Interviewer: The target is a nucleotidyltransferase domain protein from Clostridia: MIDSQEIESIKNQLIEKYRPLRIILFGSQAKATAGRKSDIDLCIVKETENKRALAVEMSLNIESTRPMDIIVYTPDEWDSSKQDSTSFASLVWKRGVEIYGG

The starting nanobody, numbered sequentially along its chain, is: QVKLEESGGGLVQAGGSLRLSCAASERLSYFRYIAWFRQAPGAEREFVAVISGNGDEIYYADSVKGRFTISRDNAKVTVYLQMNNLKREDTAVYFCAVELKEKSKLIRANLAYWGQGTQVTVSS

Predicted complex (target, then binder):
């Protein structure tokens, strides 16, 4: 079970440090495992020259008590990919919760 | 248990250079990742650079990209941080940290061992 306070903390850190265009929470917020652990899955829309490097930086700079999976899209990629019903971005757009952005 | 020892810090004028060293008690290939972090007074520790244990992955924070270079020497069991064109905002205690191979994600929580840190001070 993912604590809403922890999600809010992660969101605030991302906004303060990176000023992304959008943050979308996706995947399961609660997974039943031994010890009831779940990852926090985040899709970040932000202009960058290297999406993988930015995702690594975010993963190492953002404090979290639970493992995070961060995927970065540039704004142009996000806009085009979310319209393609076969893309991962489309799944995130349909099933995720936008926790920040406009 | 892993021991890490940083060295090479000091006082340098803005625009200058320093090379930091992180000597490890285990072969570098034992680690999945070796990273440099820094902490300025009153601030949280922040990521600087990371290199994989086999050397094929390198990532930098945007704030140091183009100025800092991470590298390794397997024979000396040491990871280096070459810091060029230093700025006052680079003033911090610099730490090395490692992720062991049993971990599956490169995240802050998986950095199991940390050095004691070395002070870098950049004067105007």
């Amino acid at each position: 079970m993912i604590d809403s306070q922890e999600i809010e903390s992660i969101k605030n850190q991302l906004i303060e440090k990176y000023r992304p265009l959008r943050i979308i929470l996706f995947g399961s917020q609660a997974k039943a495992t031994a010890g009831r652990k779940s990852d926090i899955d985040l899709c970040i829309v932000k202009e960058t020259e290297n999406k993988r490097a930015l995702a690594v930086e975010m993963s190492l700079n953002i404090e979290s008590t639970r493992p995070m999976d961060i995927i970065v899209y540039t704004p142009d990629e996000w806009d085009s990919s979310k319209q393609d019903s076969t893309s991962f971005a489309s799944l995130v757009w349909k099933r995720g919760v936008e926790i920040y952005g406009g | 248990q892993v021991k890490l020892e940083e060295s090479g810090g000091g006082l340098v004028q803005a625009g200058g250079s320093l090379r930091l060293s992180c000597a490890a008690s285990e072969r570098l290939s034992y680690f999945r990742y070796i990273a440099w972090f820094r902490q300025a007074p009153g601030a949280e520790r922040e990521f600087v650079a990371v290199i994989s244990g086999n050397g094929d992955e390198i990532y930098y924070a945007d704030s140091v990209k183009g100025r800092f270079t991470i590298s390794r020497d397997n024979a000396k069991v040491t990871v280096y941080l070459q810091m060029n064109n230093l700025k006052r905002e680079d003033t911090a205690v610099y730490f090395c940290a490692v992720e062991l191979k049993e971990k599956s994600k490169l995240i802050r929580a998986n950095l199991a061992y940390w050095g004691q840190g070395t002070q870098v001070t950049v004067s105007s």

Designer: All structures and outcomes here are computed predictions, untested by experiment.

Interviewer: What do the binder mutations Tyr59→Arg and Leu106→Phe do to predicted affinity?

Designer: They reduce it sharply, leaving no reliable pose. In CDR2, Tyr59 lies against the target's helical Arg52, Ala53 and Val56 and hydrogen bonds to Arg52, which might repel an arginine. In CDR3, Leu106 meets the target's Val56 and Leu60, where phenylalanine may be too bulky.

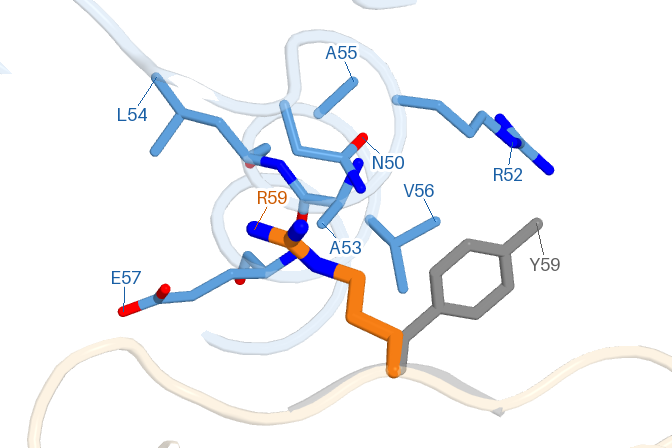
Tyr59→Arg overlaid on the starting pose near target Arg52, Ala53 and Val56, with the old side chain gray, the new orange and target residues blue. Only one of the repeated predictions is pictured each time, with dashes for its possible hydrogen bonds; the text goes by what most predictions agree on, which may be fewer bonds.

Interviewer: Does pairing Val50→Leu with Leu106→Phe damage binding?

Designer: It does; predicted binding suffers badly. The binder's Val50 only grazes target Val56, and the variant has no dependable placement. Phe106 is common to both steps, which casts suspicion on it, though it never appears alone.

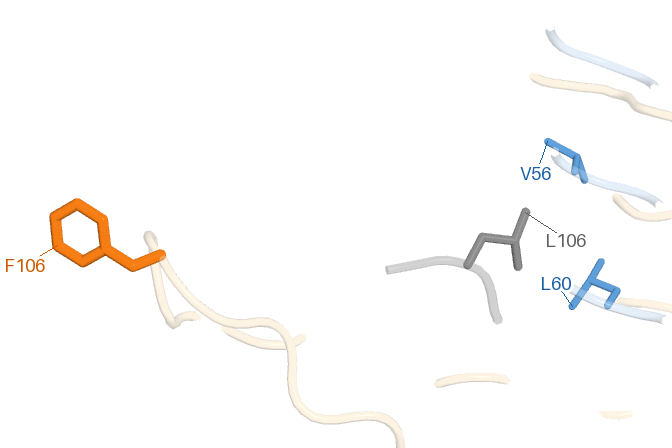
Leu106→Phe overlaid on the starting pose beside target Val56 and Leu60.

Interviewer: Are Asn54→Ser, Glu99→Ile, Lys105→Pro and Leu106→Pro harmful or helpful together?

Designer: Very harmful, apparently, with no convincing complex predicted. The binder's Asn54 and Glu99 have no steady contacts to lose, but Lys105 forms salt bridges with the target's Asp39 and Asp69. Consecutive prolines remove that charge and the neighboring leucine, and probably distort CDR3.

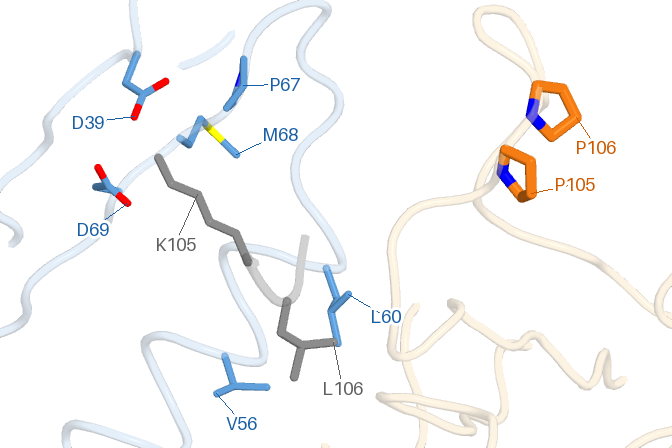
Lys105→Pro and Leu106→Pro overlaid on the starting pose near target Asp39, Val56, Leu60 and Asp69.

Interviewer: Are Tyr59→Phe, Lys105→Arg, Leu106→Ile and Ile107→Ser expected to increase affinity?

Designer: Yes, an increase is expected, and this becomes the parent sequence, the base for further mutations. Ser107 keeps isoleucine's contact with target Pro67 and adds a hydrogen bond to the backbone of Met68, in a target strand. That may be the gain, though it isn't isolated.

Phe59 and Ile106 preserve their predecessors' packing, minus tyrosine's hydrogen bond. Arg105 touches both target aspartates but bridges only to Asp39. Elsewhere, binder Glu57 gains a salt bridge to target Arg52, while binder Lys65 loses one to target Glu49.

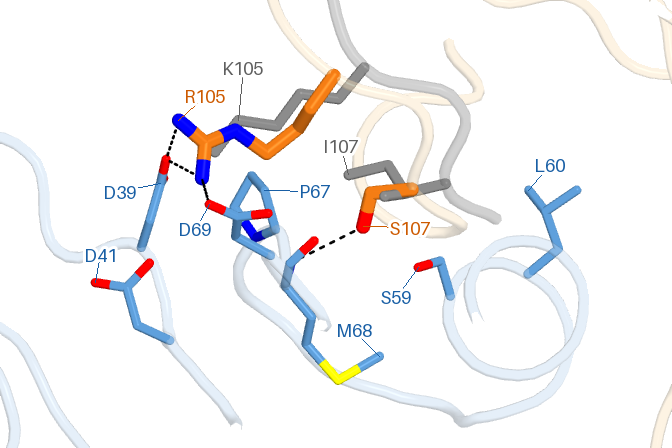
Lys105→Arg and Ile107→Ser with target Asp39, Pro67, Met68 and Asp69.

Interviewer: Relative to the parent sequence, is a variant with Tyr33→His, Ile106→Pro, Ala109→Phe and Leu111→Phe tighter or looser?

Designer: Much looser in the prediction, with its position unresolved. The binder's Tyr33 and Leu111 only brush the target. Proline may disrupt the hydrophobic contact at 106, while phenylalanine may not fit where Ala109 rests on the target's Arg66 and Pro67.

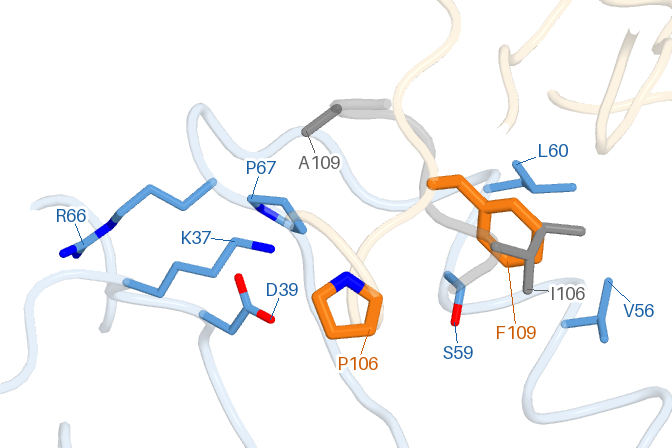
Ala109→Phe and Ile106→Pro overlaid on the parent pose near target Val56, Leu60, Arg66 and Pro67.

Interviewer: True or false: Ile106→Val with Ser107→Met strengthens binding.

Designer: False; modelled binding gets far weaker, and no trustworthy pose emerges. Valine has less reach toward the target's Val56 and Leu60, and methionine lacks the hydroxyl for bonding to its Met68 backbone. Either could contribute.

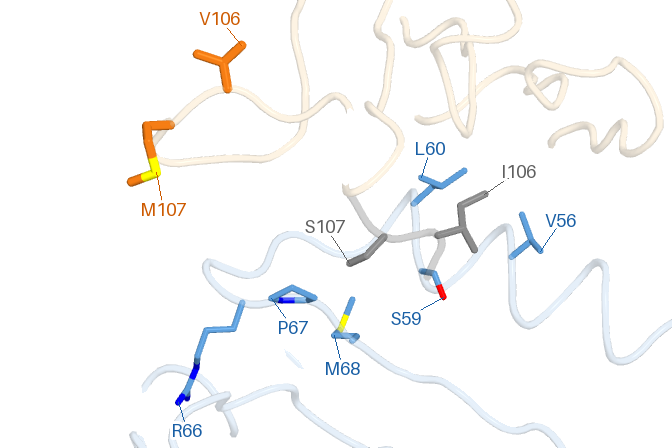
Ser107→Met and Ile106→Val overlaid on the parent pose near target Val56, Leu60, Pro67 and Met68.

Interviewer: What do Arg105→Lys and Ile106→Leu do to affinity?

Designer: They raise predicted affinity, giving a new parent sequence. Both restore starting residues. Lys105 bridges to both target Asp39 and Asp69, and Leu106 covers the same target pair as isoleucine, Val56 and Leu60. The recovered salt bridge is a plausible reason, although binder Arg108 loses a hydrogen bond to the target's Leu60 backbone.

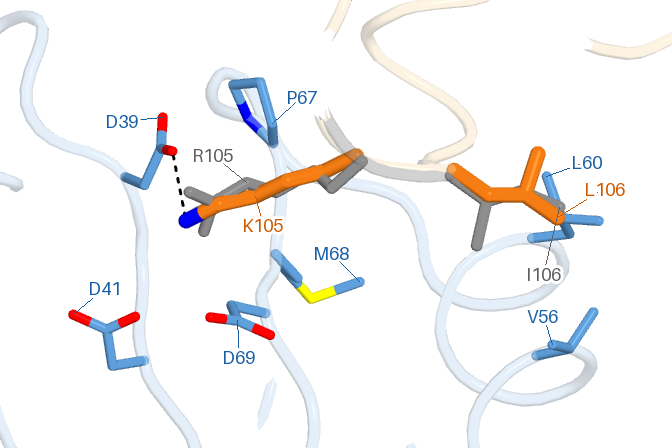
Arg105→Lys and Ile106→Leu with target Asp39, Val56, Leu60 and Asp69.

Interviewer: Do Val50→Leu, Arg108→Phe, Ala109→Met and Leu111→Phe damage binding?

Designer: They do; predicted binding suffers severely, with no settled pose. The binder's Arg108 pairs backbone to backbone with target Ser59, lies against Leu60 and forms a salt bridge with Glu63. Phenylalanine cannot supply that charge, and the other three substitutions may crowd the target's Leu60 and Pro67.

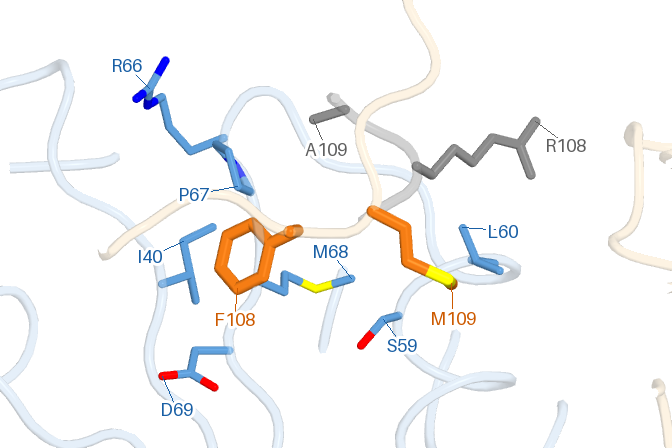
Arg108→Phe and Ala109→Met overlaid on the parent pose near target Ser59, Leu60, Arg66 and Pro67.

Interviewer: Is combining Lys105→Val, Ser107→Leu, Arg108→His and Leu111→Ile harmful or helpful?

Designer: Strongly harmful, the predictions suggest, and the binder cannot be placed reliably. Valine is uncharged and histidine mostly so, which probably leaves the target's Asp39, Asp69 and Glu63 without partners. The serine hydroxyl goes too.

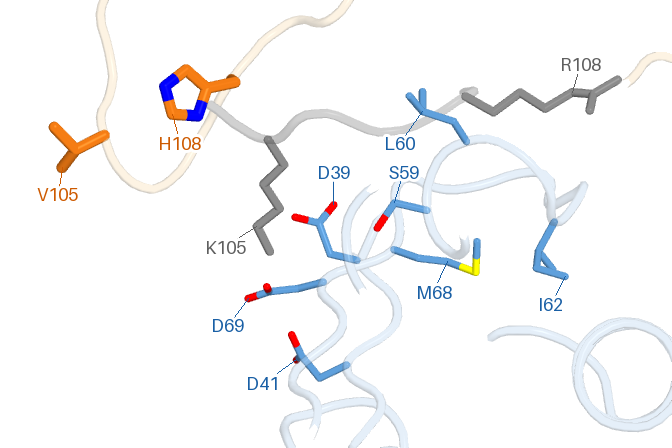
Arg108→His and Lys105→Val overlaid on the parent pose near target Asp39, Ser59, Leu60 and Asp69.

Interviewer: Are Arg108→Trp and Ala109→Tyr expected to increase affinity?

Designer: No; a large decrease is expected, without a credible complex. Two big rings replace the arginine that pairs with target Glu63 and the alanine that tucks against target Arg66 and Pro67. Lost charge and crowding are both plausible causes.

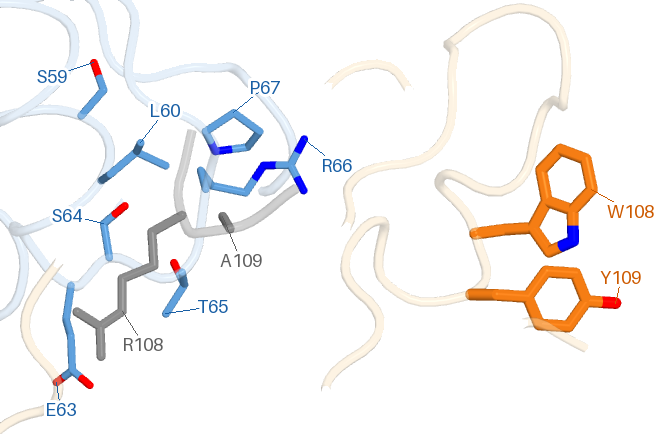
Arg108→Trp and Ala109→Tyr overlaid on the parent pose near target Glu63, Arg66 and Pro67.

Interviewer: With binder mutations Glu57→Asn, Ser107→Tyr, Arg108→Leu and Ala109→Trp, is binding tighter or looser?

Designer: Far looser, as computed, and the pose is uncertain. The charges that pair with target Arg52 and Glu63 both disappear, while two small residues beside target Pro67 become aromatic. Their effects cannot be separated.

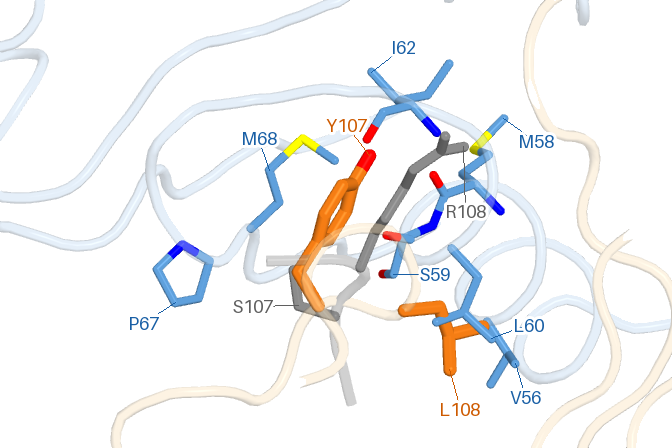
Ser107→Tyr and Arg108→Leu overlaid on the parent pose near target Ser59, Leu60, Pro67 and Met68.

Interviewer: True or false: Phe59→Leu with Asn110→Glu strengthens binding.

Designer: False; predicted binding is much weaker, with no clear pose. Leucine may cover the target's Arg52, Ala53 and Val56 less well than a flat ring. Glutamate also introduces a charge where the binder's Asn110 touches nonpolar target Pro67.

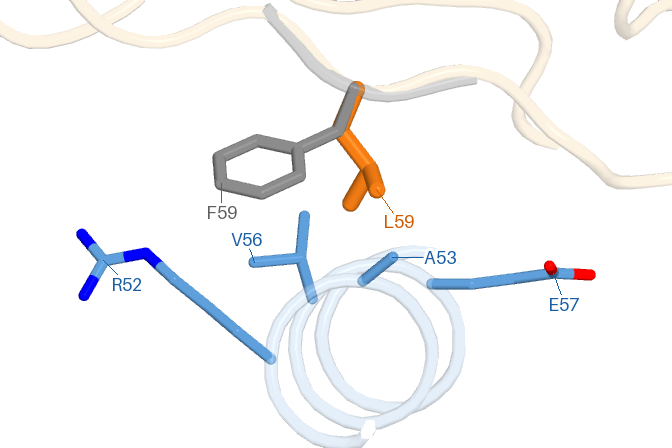
Phe59→Leu overlaid on the parent pose near target Arg52, Ala53 and Val56.

Interviewer: What do Phe59→Met and Ser107→Ile do to affinity?

Designer: They lower it greatly in the prediction, and no reliable arrangement remains. Isoleucine gives up the hydrogen bond to target Met68, yet the starting design has a pose with Ile107. That points toward the loss of the ring at binder position 59, without proving it.

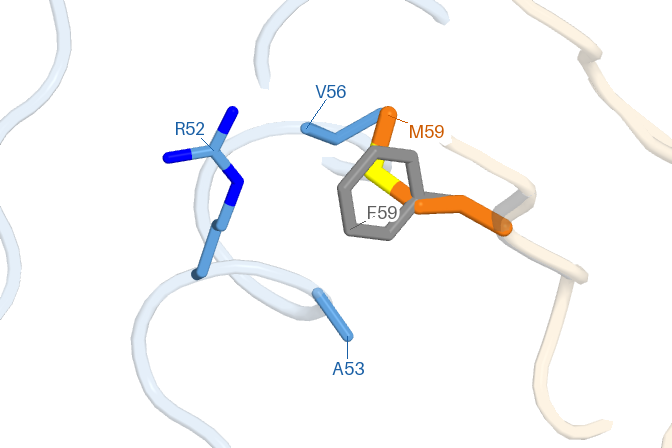
Phe59→Met overlaid on the parent pose near target Arg52, Ala53 and Val56.

Interviewer: Do Ser107→Leu and Arg108→Ser damage binding?

Designer: They do, heavily; the predicted complex loses definition. Serine at 108 could in principle keep the backbone bond to target Ser59, but it lacks arginine's reach along Leu60 and its charge for Glu63. Leucine meanwhile removes the hydroxyl at 107.

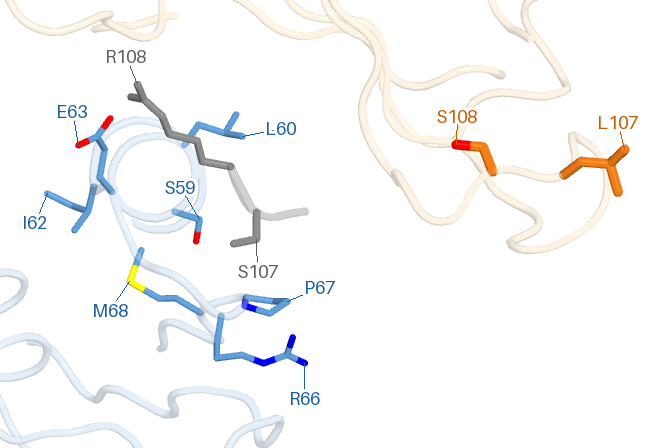
Arg108→Ser and Ser107→Leu overlaid on the parent pose near target Ser59, Leu60, Glu63 and Met68.

Interviewer: Are binder mutations Glu57→Tyr, Lys105→Thr, Ser107→Asp and Arg108→Gly harmful or helpful?

Designer: Very harmful, apparently, with no dependable pose predicted. The side chains that bridge to target Arg52, Asp39, Asp69 and Glu63 all go. Aspartate also adds negative charge to a loop facing acidic target residues, which is probably unfavorable.

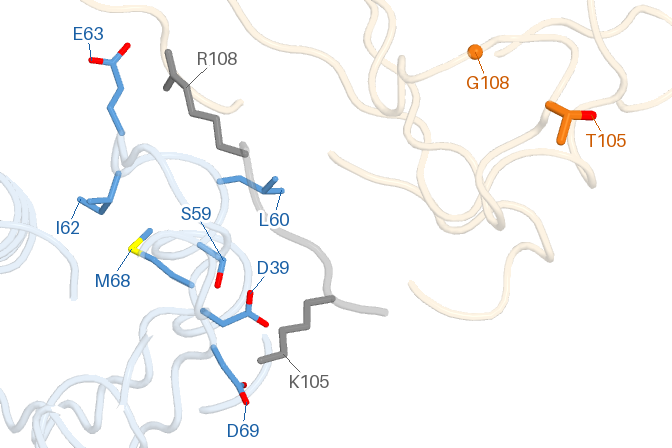
Arg108→Gly and Lys105→Thr overlaid on the parent pose near target Asp39, Glu63 and Asp69.

Interviewer: Are Phe59→Tyr and Glu99→Ile expected to increase affinity?

Designer: Yes, an increase is expected, and both enter the parent sequence. Tyr59 keeps the ring's packing and regains the hydrogen bond to target Arg52. Binder position 99 has no steady target contact before or after, so contacts cannot explain any part it plays. The gain comes despite binder Glu57 losing its bridge to target Arg52, and binder Val50 and Leu106 losing their packing against target Leu60.

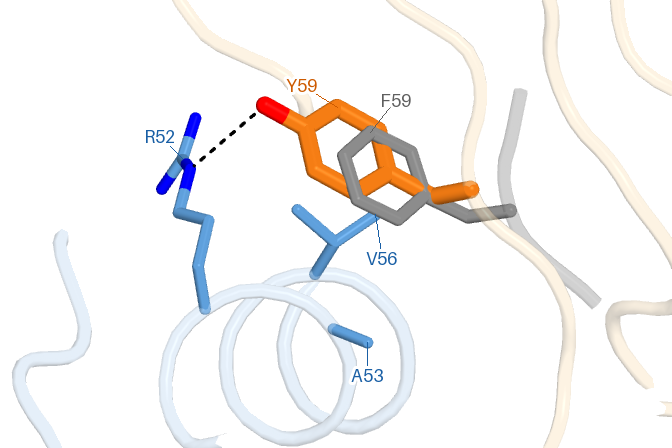
Phe59→Tyr with target Arg52, Ala53 and Val56.

Interviewer: Relative to that parent sequence, is the variant with Tyr59→Phe and Ser107→Phe tighter or looser?

Designer: Looser, by prediction, though it keeps a pose. The hydrogen bonds to target Arg52 and Met68 both vanish. Phe107 lies against the target's Ser64, Arg66 and Pro67, while binder Ala109 loses its contacts with the latter two. The ring seems to take over alanine's place without making up for the lost bonds.

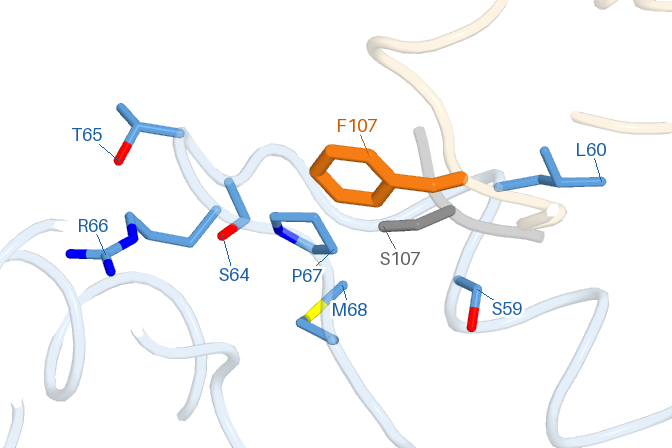
Ser107→Phe with target Ser64, Arg66, Pro67 and Met68.

Interviewer: Which design comes out best overall?

Designer: The one carrying just Glu99→Ile and Ile107→Ser relative to the start. It is predicted to bind far better, with a confidently modelled interface: QVKLEESGGGLVQAGGSLRLSCAASERLSYFRYIAWFRQAPGAEREFVAVISGNGDEIYYADSVKGRFTISRDNAKVTVYLQMNNLKREDTAVYFCAVILKEKSKLSRANLAYWGQGTQVTVSS

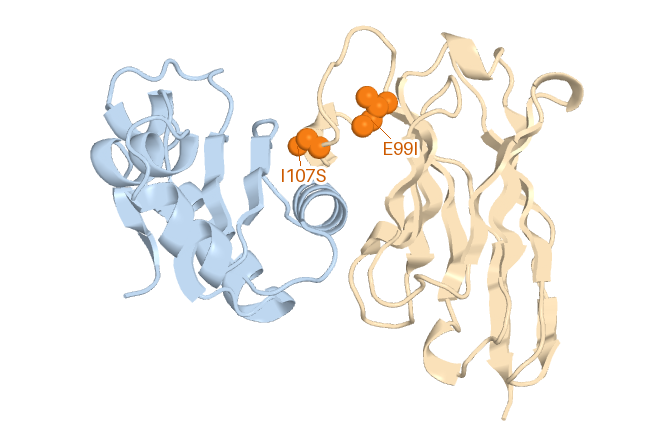
The final complex, with the target pale blue, the binder pale orange and the side chains at Glu99→Ile and Ile107→Ser as orange spheres.

Interviewer: What does this target want from a binder?

Designer: The predictions favor an aromatic ring at binder position 59, tyrosine in the best design, against the target's Arg52, Ala53 and Val56. In CDR3 they favor Lys105 by the target's Asp39 and Asp69, Leu106 on Val56, Ser107 bonding to the Met68 backbone, Arg108 spanning Leu60 and Glu63, and a small Ala109 against Arg66 and Pro67.

The framework contributes too: binder Phe37 and Phe47 cover target Leu60, while binder Glu44 and Lys65 pair with target Lys17 and Glu49.

Mutations mostly come in groups, so individual effects remain inferences. Still, the predictions disfavor removing the positive charge at 105 or 108, putting proline at 105 or 106, enlarging 107 or 109, and giving up the ring at 59.